# Editing a nanobody against an Alteromonas HPt domain-containing protein

The target, an HPt domain-containing protein from Alteromonas: MSDDVLANAEPSELSAKPEKEPNQRLNALSDEYWQKDDAIERIMGDKALFTRVCDLYSQNAPEKFKLLEKAVEGQDFTQVQVLSLKLKGMSADIGAVQLQKEFEALWELSKVADWVKVKAQLPSIGDDLNTFLELLEVA

The starting nanobody: QVQLVESGGGLVQSGDSLRLSCTASGRILRFHSVGWYRQAPGKRRELVADIFIGGDTNYADSVKGRFTISRDNTKDTVYLQMNSLKPEDTAVYYCNAESWRRSVEYWGKGTQVTVSS

The two are predicted to dock like this:
């Protein structure tokens, strides 16, 4: 079942409390970071396969990112290429378009050996990955 | 049990084309990313091209514009079309099918491509 998880806001009844922060954050992210419907269409509308691919992403992307960080620290171009392109393709499969672009940009910088910029981008990519994983968890 | 079989390798002249095929039994390749790797004597195995479940592709810079990876899920087959071959493309070419889980990864035995000048 594919739901756009994030349109709902809990009513603020007698309280002055704002709407639920996760719903507003997730709504703000959905078009920019997660093109879910496009990803499902690329696998011919197979929602069961899409769910499985998202689960595998959540299980495997964090470990591959840690390996990528280690490869960048060691300036291991071969491993940076393999890991960044793998994460790019995995992100594309689930429609995580911002992460897809970020991993591709990281690879492009590594090709010109700009290791200062490559290292500098990793914390923000890591933050974006963690945010996206939280989005997958609540979806 | 999954078996990956590469075919289409051979001896060709510089500038020629070859088409490699990687075929699996059991109609399982649509659930996997599939990649072609190559290893020349004395060198590390390197990624040549891969194709992901949703169709995204990557190419090594050395082959971009000359090689094309494609997938036919009805035949459980992934192809590598290699155009404008160069002696530097000489290697054993391996097919790899990887699910995102580490314990489910398959390699073929490889097919030799030799490009003479």
């Amino acid at each position: 079942m594919s739901d756009d998880v994030l349109a709902n806001a809990e009513p603020s009844e007698l309280s002055a409390k704002p709407e639920k922060e996760p719903n507003q954050r997730l709504n703000a992210l959905s078009d920019e970071y997660w093109q879910k419907d496009d990803a499902i269409e690329r696998i011919m509308g197979d929602k069961a396969l899409f769910t499985r691919v998202c689960d595998l992403y959540s299980q495997n992307a964090p470990e591959k990112f840690k390996l990528l960080e280690k490869a960048v620290e060691g300036q291991d171009f071969t491993q940076v290429q393999v890991l960044s392109l793998k994460l790019k393709g995995m992100s594309a499969d689930i429609g995580a378009v911002q992460l897809q672009k970020e991993f591709e940009a990281l690879w492009e910088l590594s090709k010109v050996a700009d290791w200062v910029k490559v290292k500098a981008q990793l914390p923000s990519i890591g933050d974006d990955l963690n945010t996206f994983l939280e989005l997958l968890e609540v979806a | 049990q999954v078996q990956l079989v590469e075919s289409g390798g051979g001896l060709v002249q510089s500038g020629d084309s070859l088409r490699l095929s990687c075929t699996a039994s059991g109609r399982i390749l649509r659930f996997h990313s599939v990649g072609w790797y190559r290893q020349a004597p004395g060198k590390r195995r390197e990624l040549v091209a891969d194709i992901f479940i949703g169709g995204d592709t990557n190419y090594a810079d050395s082959v971009k514009g000359r090689f094309t990876i494609s997938r036919d899920n009805t035949k459980d087959t992934v192809y590598l079309q290699m155009n404008s071959l160069k002696p530097e493309d000489t290697a054993v070419y391996y097919c790899n099918a990887e699910s995102w889980r580490r314990s489910v990864e398959y390699w073929g035995k490889g097919t030799q491509v030799t490009v003479s000048s």

The site was helical, with a hydrophobic patch around target V53, L56 and M90 and charged groups including K64, K86, K88 and D93. The binder engaged it mainly through CDR2 and CDR3. Numbering is sequential along each chain. All structures and outcomes here were computed rather than measured, and real binding may differ.

## G to K at position 55, W to G at 100, R to K at 102

Together these edits gave a large predicted loss, and the variant could not be placed reliably. Binder W100 had covered target V53, L56, Y57 and M90, while binder R102 paired with target E63. Removing the indole probably cost most, though its effect was not isolated.

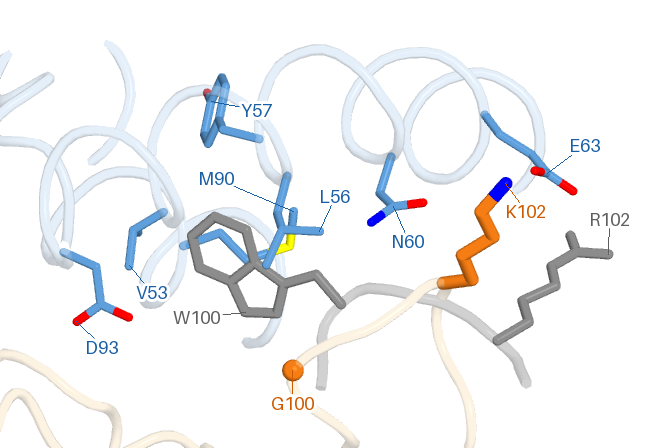
W to G at position 100 and R to K at 102 on the earlier pose, old side chains gray, new orange, and target residues including L56, E63 and M90 blue. These views use one predicted model apiece and draw its polar contacts as dashes; the text counts only contacts that most of the models share.

## D to G at position 50, T to I at 57, R to E at 101

Predicted affinity decreased. Binder position 57 lost its backbone hydrogen bond to target K88, and position 50 its glancing contact with target K86. Binder R101 had rested on target L56, which the shorter glutamate only grazed.

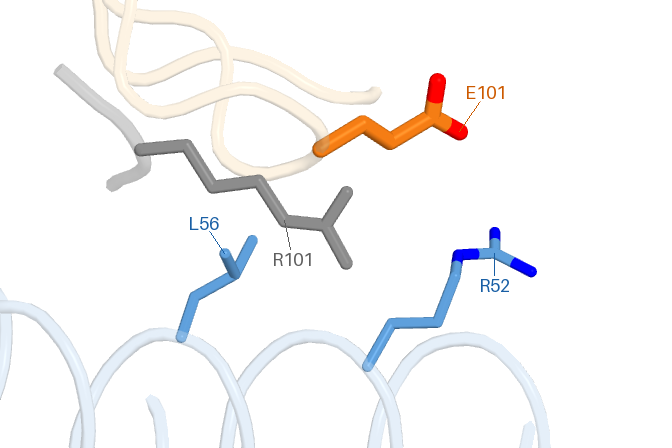
R to E at position 101 near target R52 and L56, with the old binder laid onto the new pose.

## H to Y at position 32

This CDR1 edit was computed to be strongly unfavorable. The histidine had no consistent target contact and the variant had no dependable pose, so the contacts left the loss unexplained.

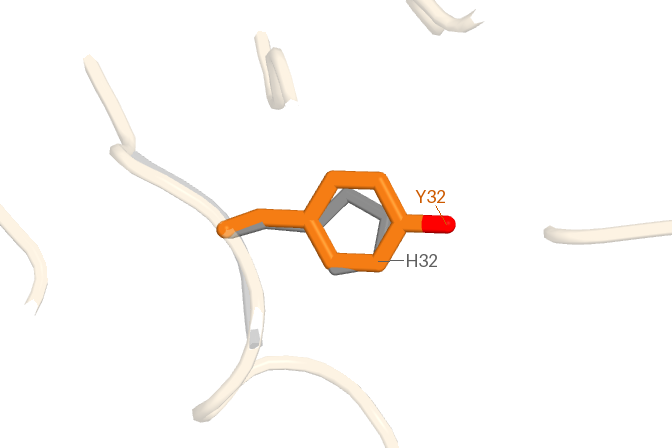
H to Y at position 32, with no target residue close enough to draw.

## D to S at position 56

Serine at this CDR2 position left predicted affinity essentially unchanged, and the starting design remained the running best. It stayed against target A92 and exchanged a salt bridge with target K88 for hydrogen bonds to target D93, apparently an even trade.

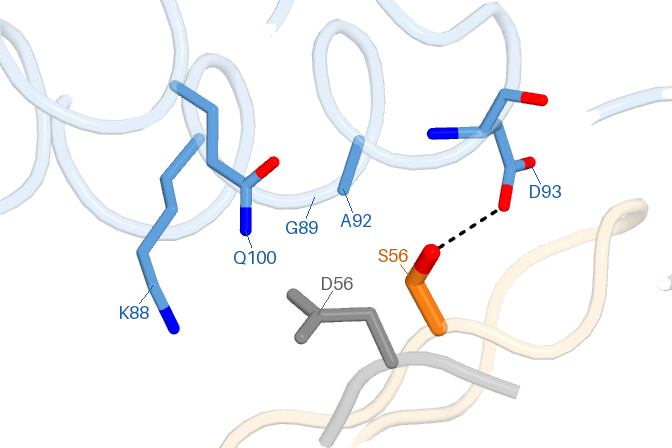
D to S at position 56 beside target K88, A92 and D93.

## F to W at position 52

Tryptophan was predicted to diminish binding sharply, leaving no reliable pose. Binder F52, in CDR2, had lain across target K86, G89 and M90. Glycine lets a ring approach a helix closely, and the larger indole may not have fitted there.

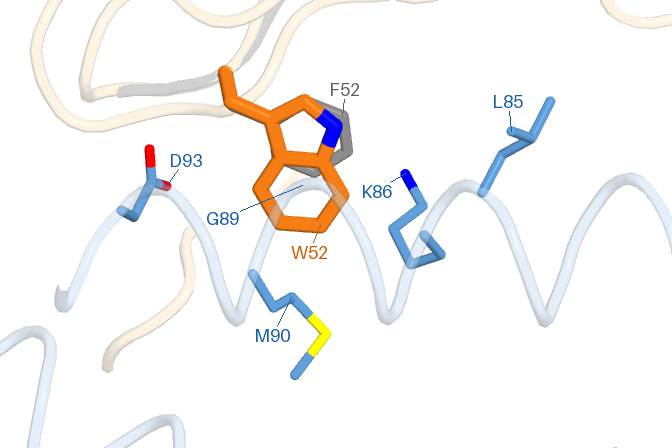
F to W at position 52, laid onto the earlier pose by target K86, G89 and M90.

## F to H at position 52

Histidine brought a large predicted loss and an uncertain placement. With both a larger ring and a smaller, more polar one disfavored, the surface over target G89 seemed to need phenylalanine's size and hydrophobicity together.

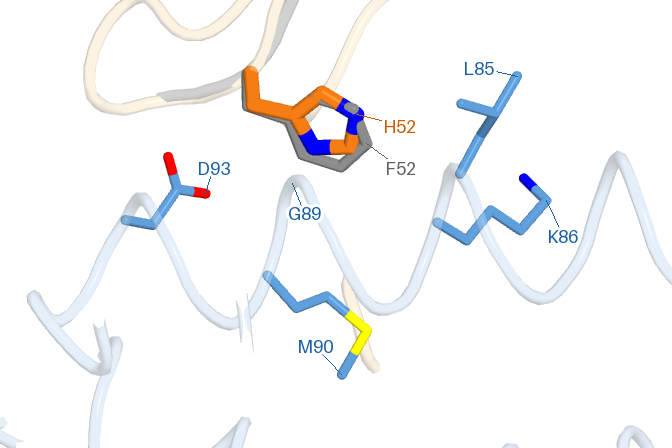
F to H at position 52 with target K86, G89 and M90.

## R to M at position 30, G to Y at 54, E to L at 98

Predicted affinity decreased steeply, and no trustworthy complex emerged. The edits removed the charges pairing binder R30 with target D46 and binder E98 with target K64 and K86. Tyrosine may also have crowded the spot where binder G54's backbone bonded to target D93.

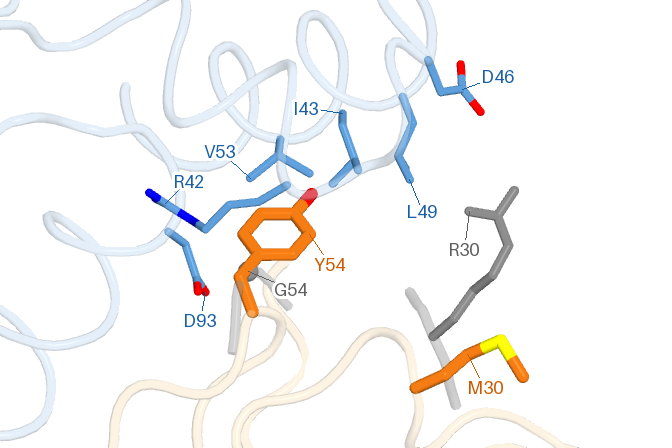
G to Y at position 54 and R to M at 30 near target D46, L49 and D93.

## I to L at position 28, E to D at 98, S to D at 99

This variant gave a predicted gain and became the running best. Binder D98 kept the salt bridges to target K64 and K86, while binder L28 and D99 made no lasting contact. Binder S33 gained a hydrogen bond to target K86, although contacts with target D46, L49 and T78 lapsed. A shorter acid or extra negative charge may have suited the lysines, but no edit was tested alone.

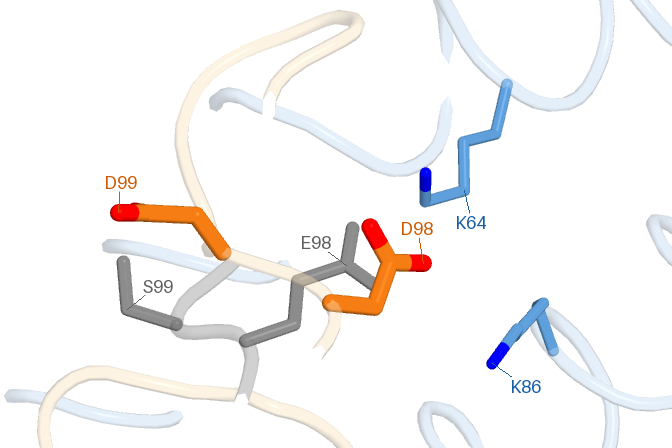
E to D at position 98 and S to D at 99 with target K64 and K86.

## R to S at position 30, H to Y at 32, D to P at 56

The combination was predicted to boost binding greatly and was carried forward. Binder H32 had by now settled against target M90; tyrosine kept that contact, reached target K64 and K86, and hydrogen-bonded to K64. Binder P56 gave up the salt bridge to target K88 and lay against target A92 and D93, perhaps stiffening CDR2. Binder position 30 stayed off the target.

Tyrosine alone had been strongly disfavored in the starting design, so its effect apparently depended on the accompanying or earlier edits.

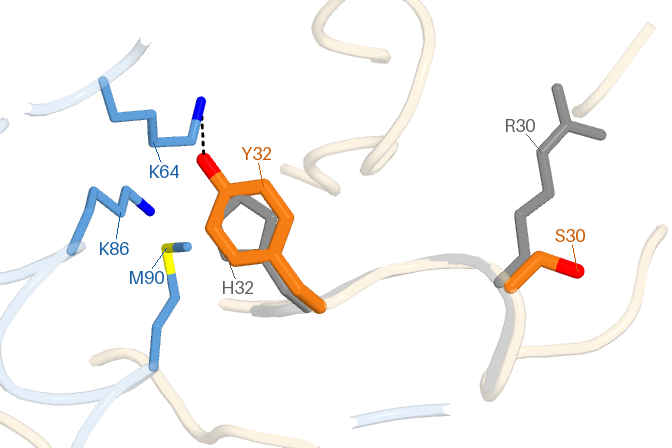
H to Y at position 32 and R to S at 30 with target K64, K86 and M90.

## I to V at position 53, R to H at 101, S to M at 103

These edits were computed to be unfavorable. The binder's new valine still touched target V53 but lost the backbone hydrogen bond to target D93. In CDR3, H101 lost arginine's packing against target L56, and M103 gained nothing in return.

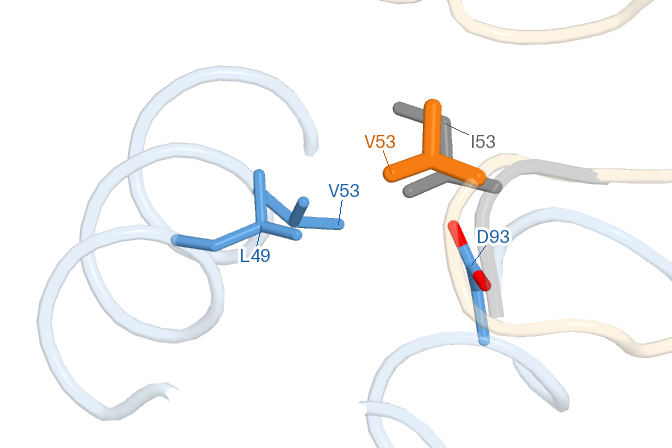
I to V at position 53 beside target L49, V53 and D93.

## S to L at position 33, N to S at 58, D to F at 98

A large predicted loss followed, with no credible pose. Binder S33 and D98 had both engaged target K86, and binder N58 had held target L85 and K88. Replacing a lysine's polar partners with hydrophobic groups plausibly hurt, as might shortening N58.

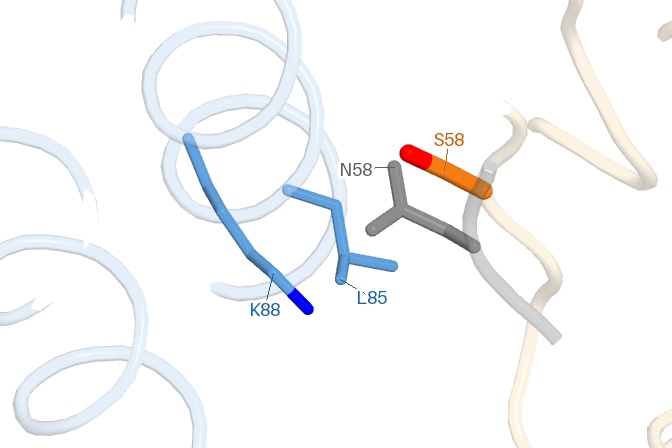
N to S at position 58 near target L85 and K88.

## F to L at position 31, Y to R at 32, P to D at 56

Predicted affinity decreased. Binder R32 still touched target M90 but brought positive charge near target K64 and K86, and K86 lost its bonds to binder S33 and D50. Repulsion may have outweighed the restored salt bridge from binder D56 to target K88. Neither residue at binder position 31 engaged the target consistently.

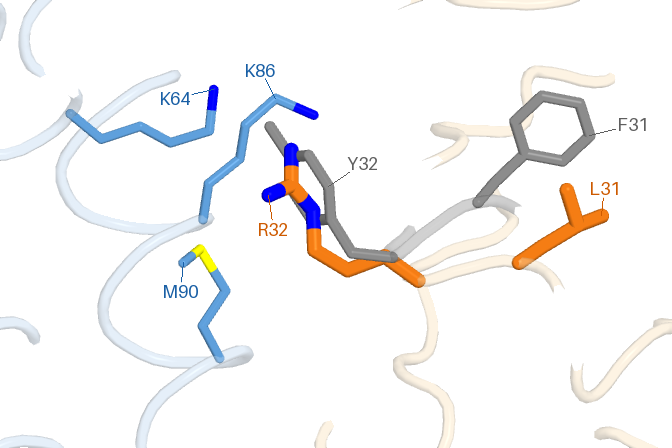
Y to R at position 32 and F to L at 31 with target K64, K86 and M90.

## Y to F at position 32

Removing the hydroxyl increased predicted affinity, giving a new running best. Surprisingly, the ring left target K64, K86 and M90, and binder S33 and D50 also released K86. The neighboring binder F31 instead settled onto target L49, R52 and L56. The gain probably came from CDR1 rearranging to cover that largely hydrophobic surface.

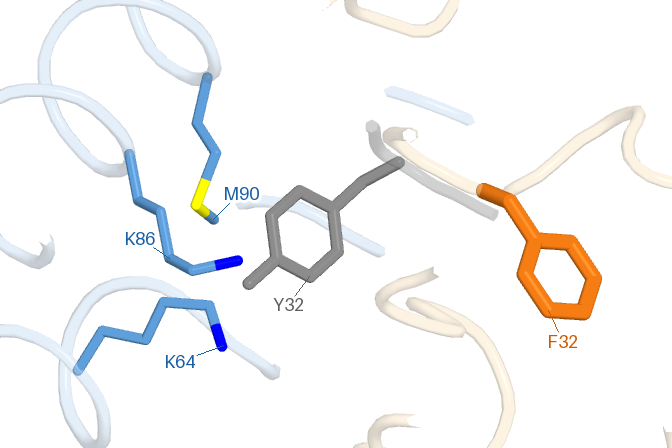
Y to F at position 32 with target K64, K86 and M90.

## F to N at position 52, P to R at 56, R to Y at 101

This set was computed to be highly unfavorable, and its placement was unresolved. It replaced binder residues that had packed against target G89 and M90, A92 and D93, and L56, respectively. Given the earlier single edits, losing binder F52 was the likeliest cause.

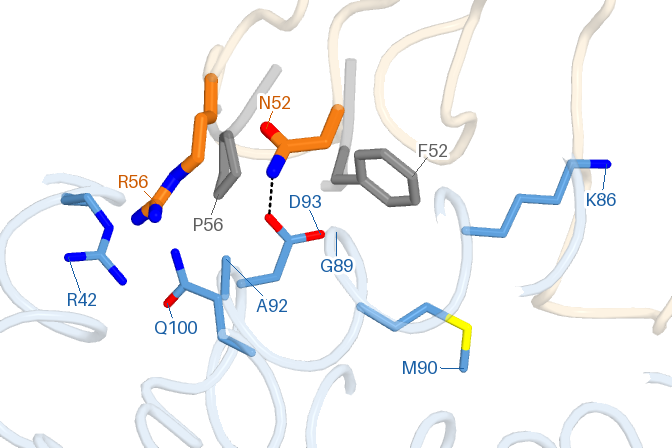
P to R at position 56 and F to N at 52 near target G89, M90, A92 and D93.

## N to L at position 58

Leucine was predicted to diminish binding severely. It packed against target L85 and K88 but could not reproduce the asparagine's hydrogen bonds to the L85 backbone and to K88. Binder F31 also left its patch. The side chains are similar in size, which pointed to the amide as the important feature.

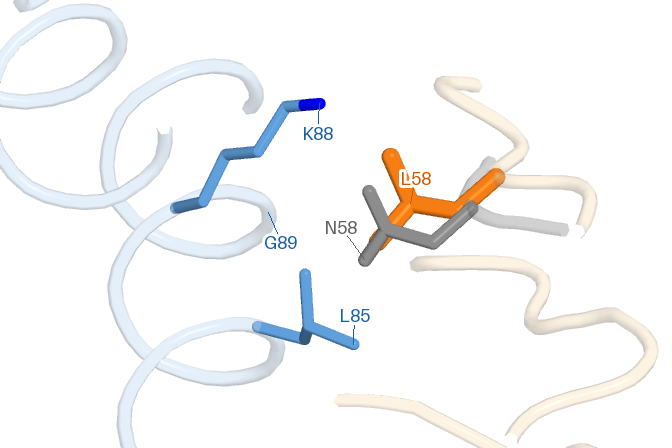
N to L at position 58 beside target L85, K88 and G89.

## N to G at position 58

Glycine produced a predicted loss, milder than leucine's. Position 58 let go of target L85 and K88, and the pose shifted: binder Y37 found target Q81 and V82, while binder I53 left target V53 and binder W100 left target Y57. The new contacts may have partly offset the missing amide.

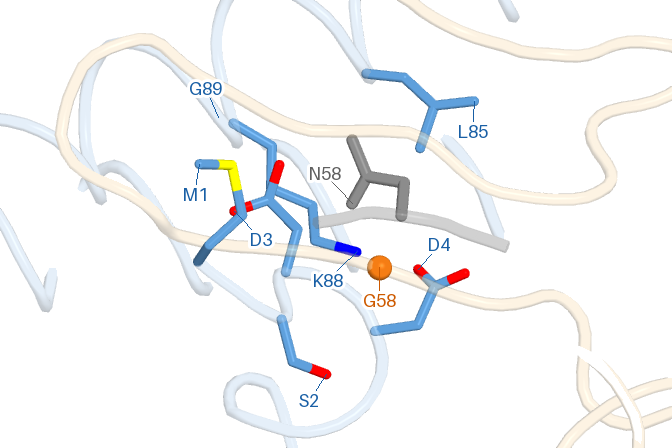
N to G at position 58 with target L85, K88 and the target's N-terminal residues.

## I to L at position 53

Predicted affinity decreased sharply with this isomer. The backbone hydrogen bond to target D93 survived, but packing against target V53 disappeared, as did binder F31's contacts. Since valine had kept the V53 contact, branching at the beta carbon seemed to matter.

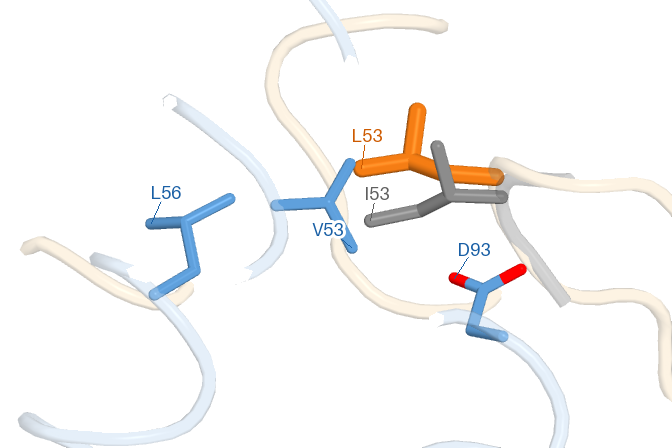
I to L at position 53 near target V53, L56 and D93.

## G to E at position 55, N to S at 58, D to N at 98

The result was a large predicted loss without a reliable pose. The edits removed binder N58's amide, neutralized the partner of target K64 and K86, and put an acid where glycine had brushed target D93. Any of these could have contributed.

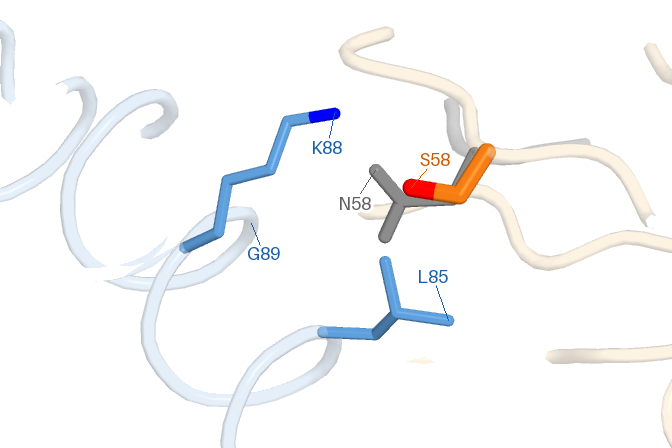
N to S at position 58 beside target L85, K88 and G89.

## The overall best design

The best design carried I to L at position 28, R to S at 30, H to F at 32, D to P at 56, E to D at 98 and S to D at 99. It showed a large predicted gain over the start, with a confidently modelled interface.

Its sequence: QVQLVESGGGLVQSGDSLRLSCTASGRLLSFFSVGWYRQAPGKRRELVADIFIGGPTNYADSVKGRFTISRDNTKDTVYLQMNSLKPEDTAVYYCNADDWRRSVEYWGKGTQVTVSS

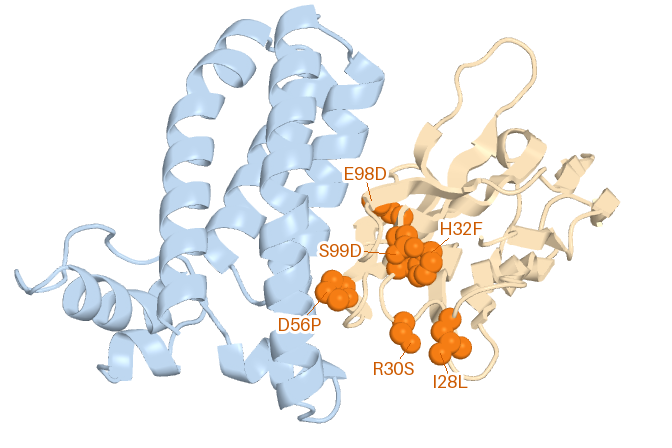
The final complex, with the target pale blue, the binder pale orange and side chains that differ from the start as orange spheres.

## What this target wants

The predictions favored closely fitted hydrophobic side chains on the binder: F52 over target G89 and M90, beta-branched I53 against target V53, W100 across target V53, L56, Y57 and M90, and F31 on target L49 and L56. In the edited background they preferred phenylalanine at binder position 32, apparently indirectly, and accommodated proline at 56.

They also favored specific polar partners: the binder's N58 amide for target L85 and K88, its backbone at 53 and 54 for target D93, and an acid at 98 for target K64 and K86. Salt bridges from binder E105 to target K86 and binder D61 to target K111 supplemented these.

The predictions argued against replacing binder F52 or N58, or putting leucine at 53. Less directly, because those edits came in groups, they disfavored removing W100, neutralizing position 98, enlarging G54 or G55, and bringing positive charge toward target K64 and K86.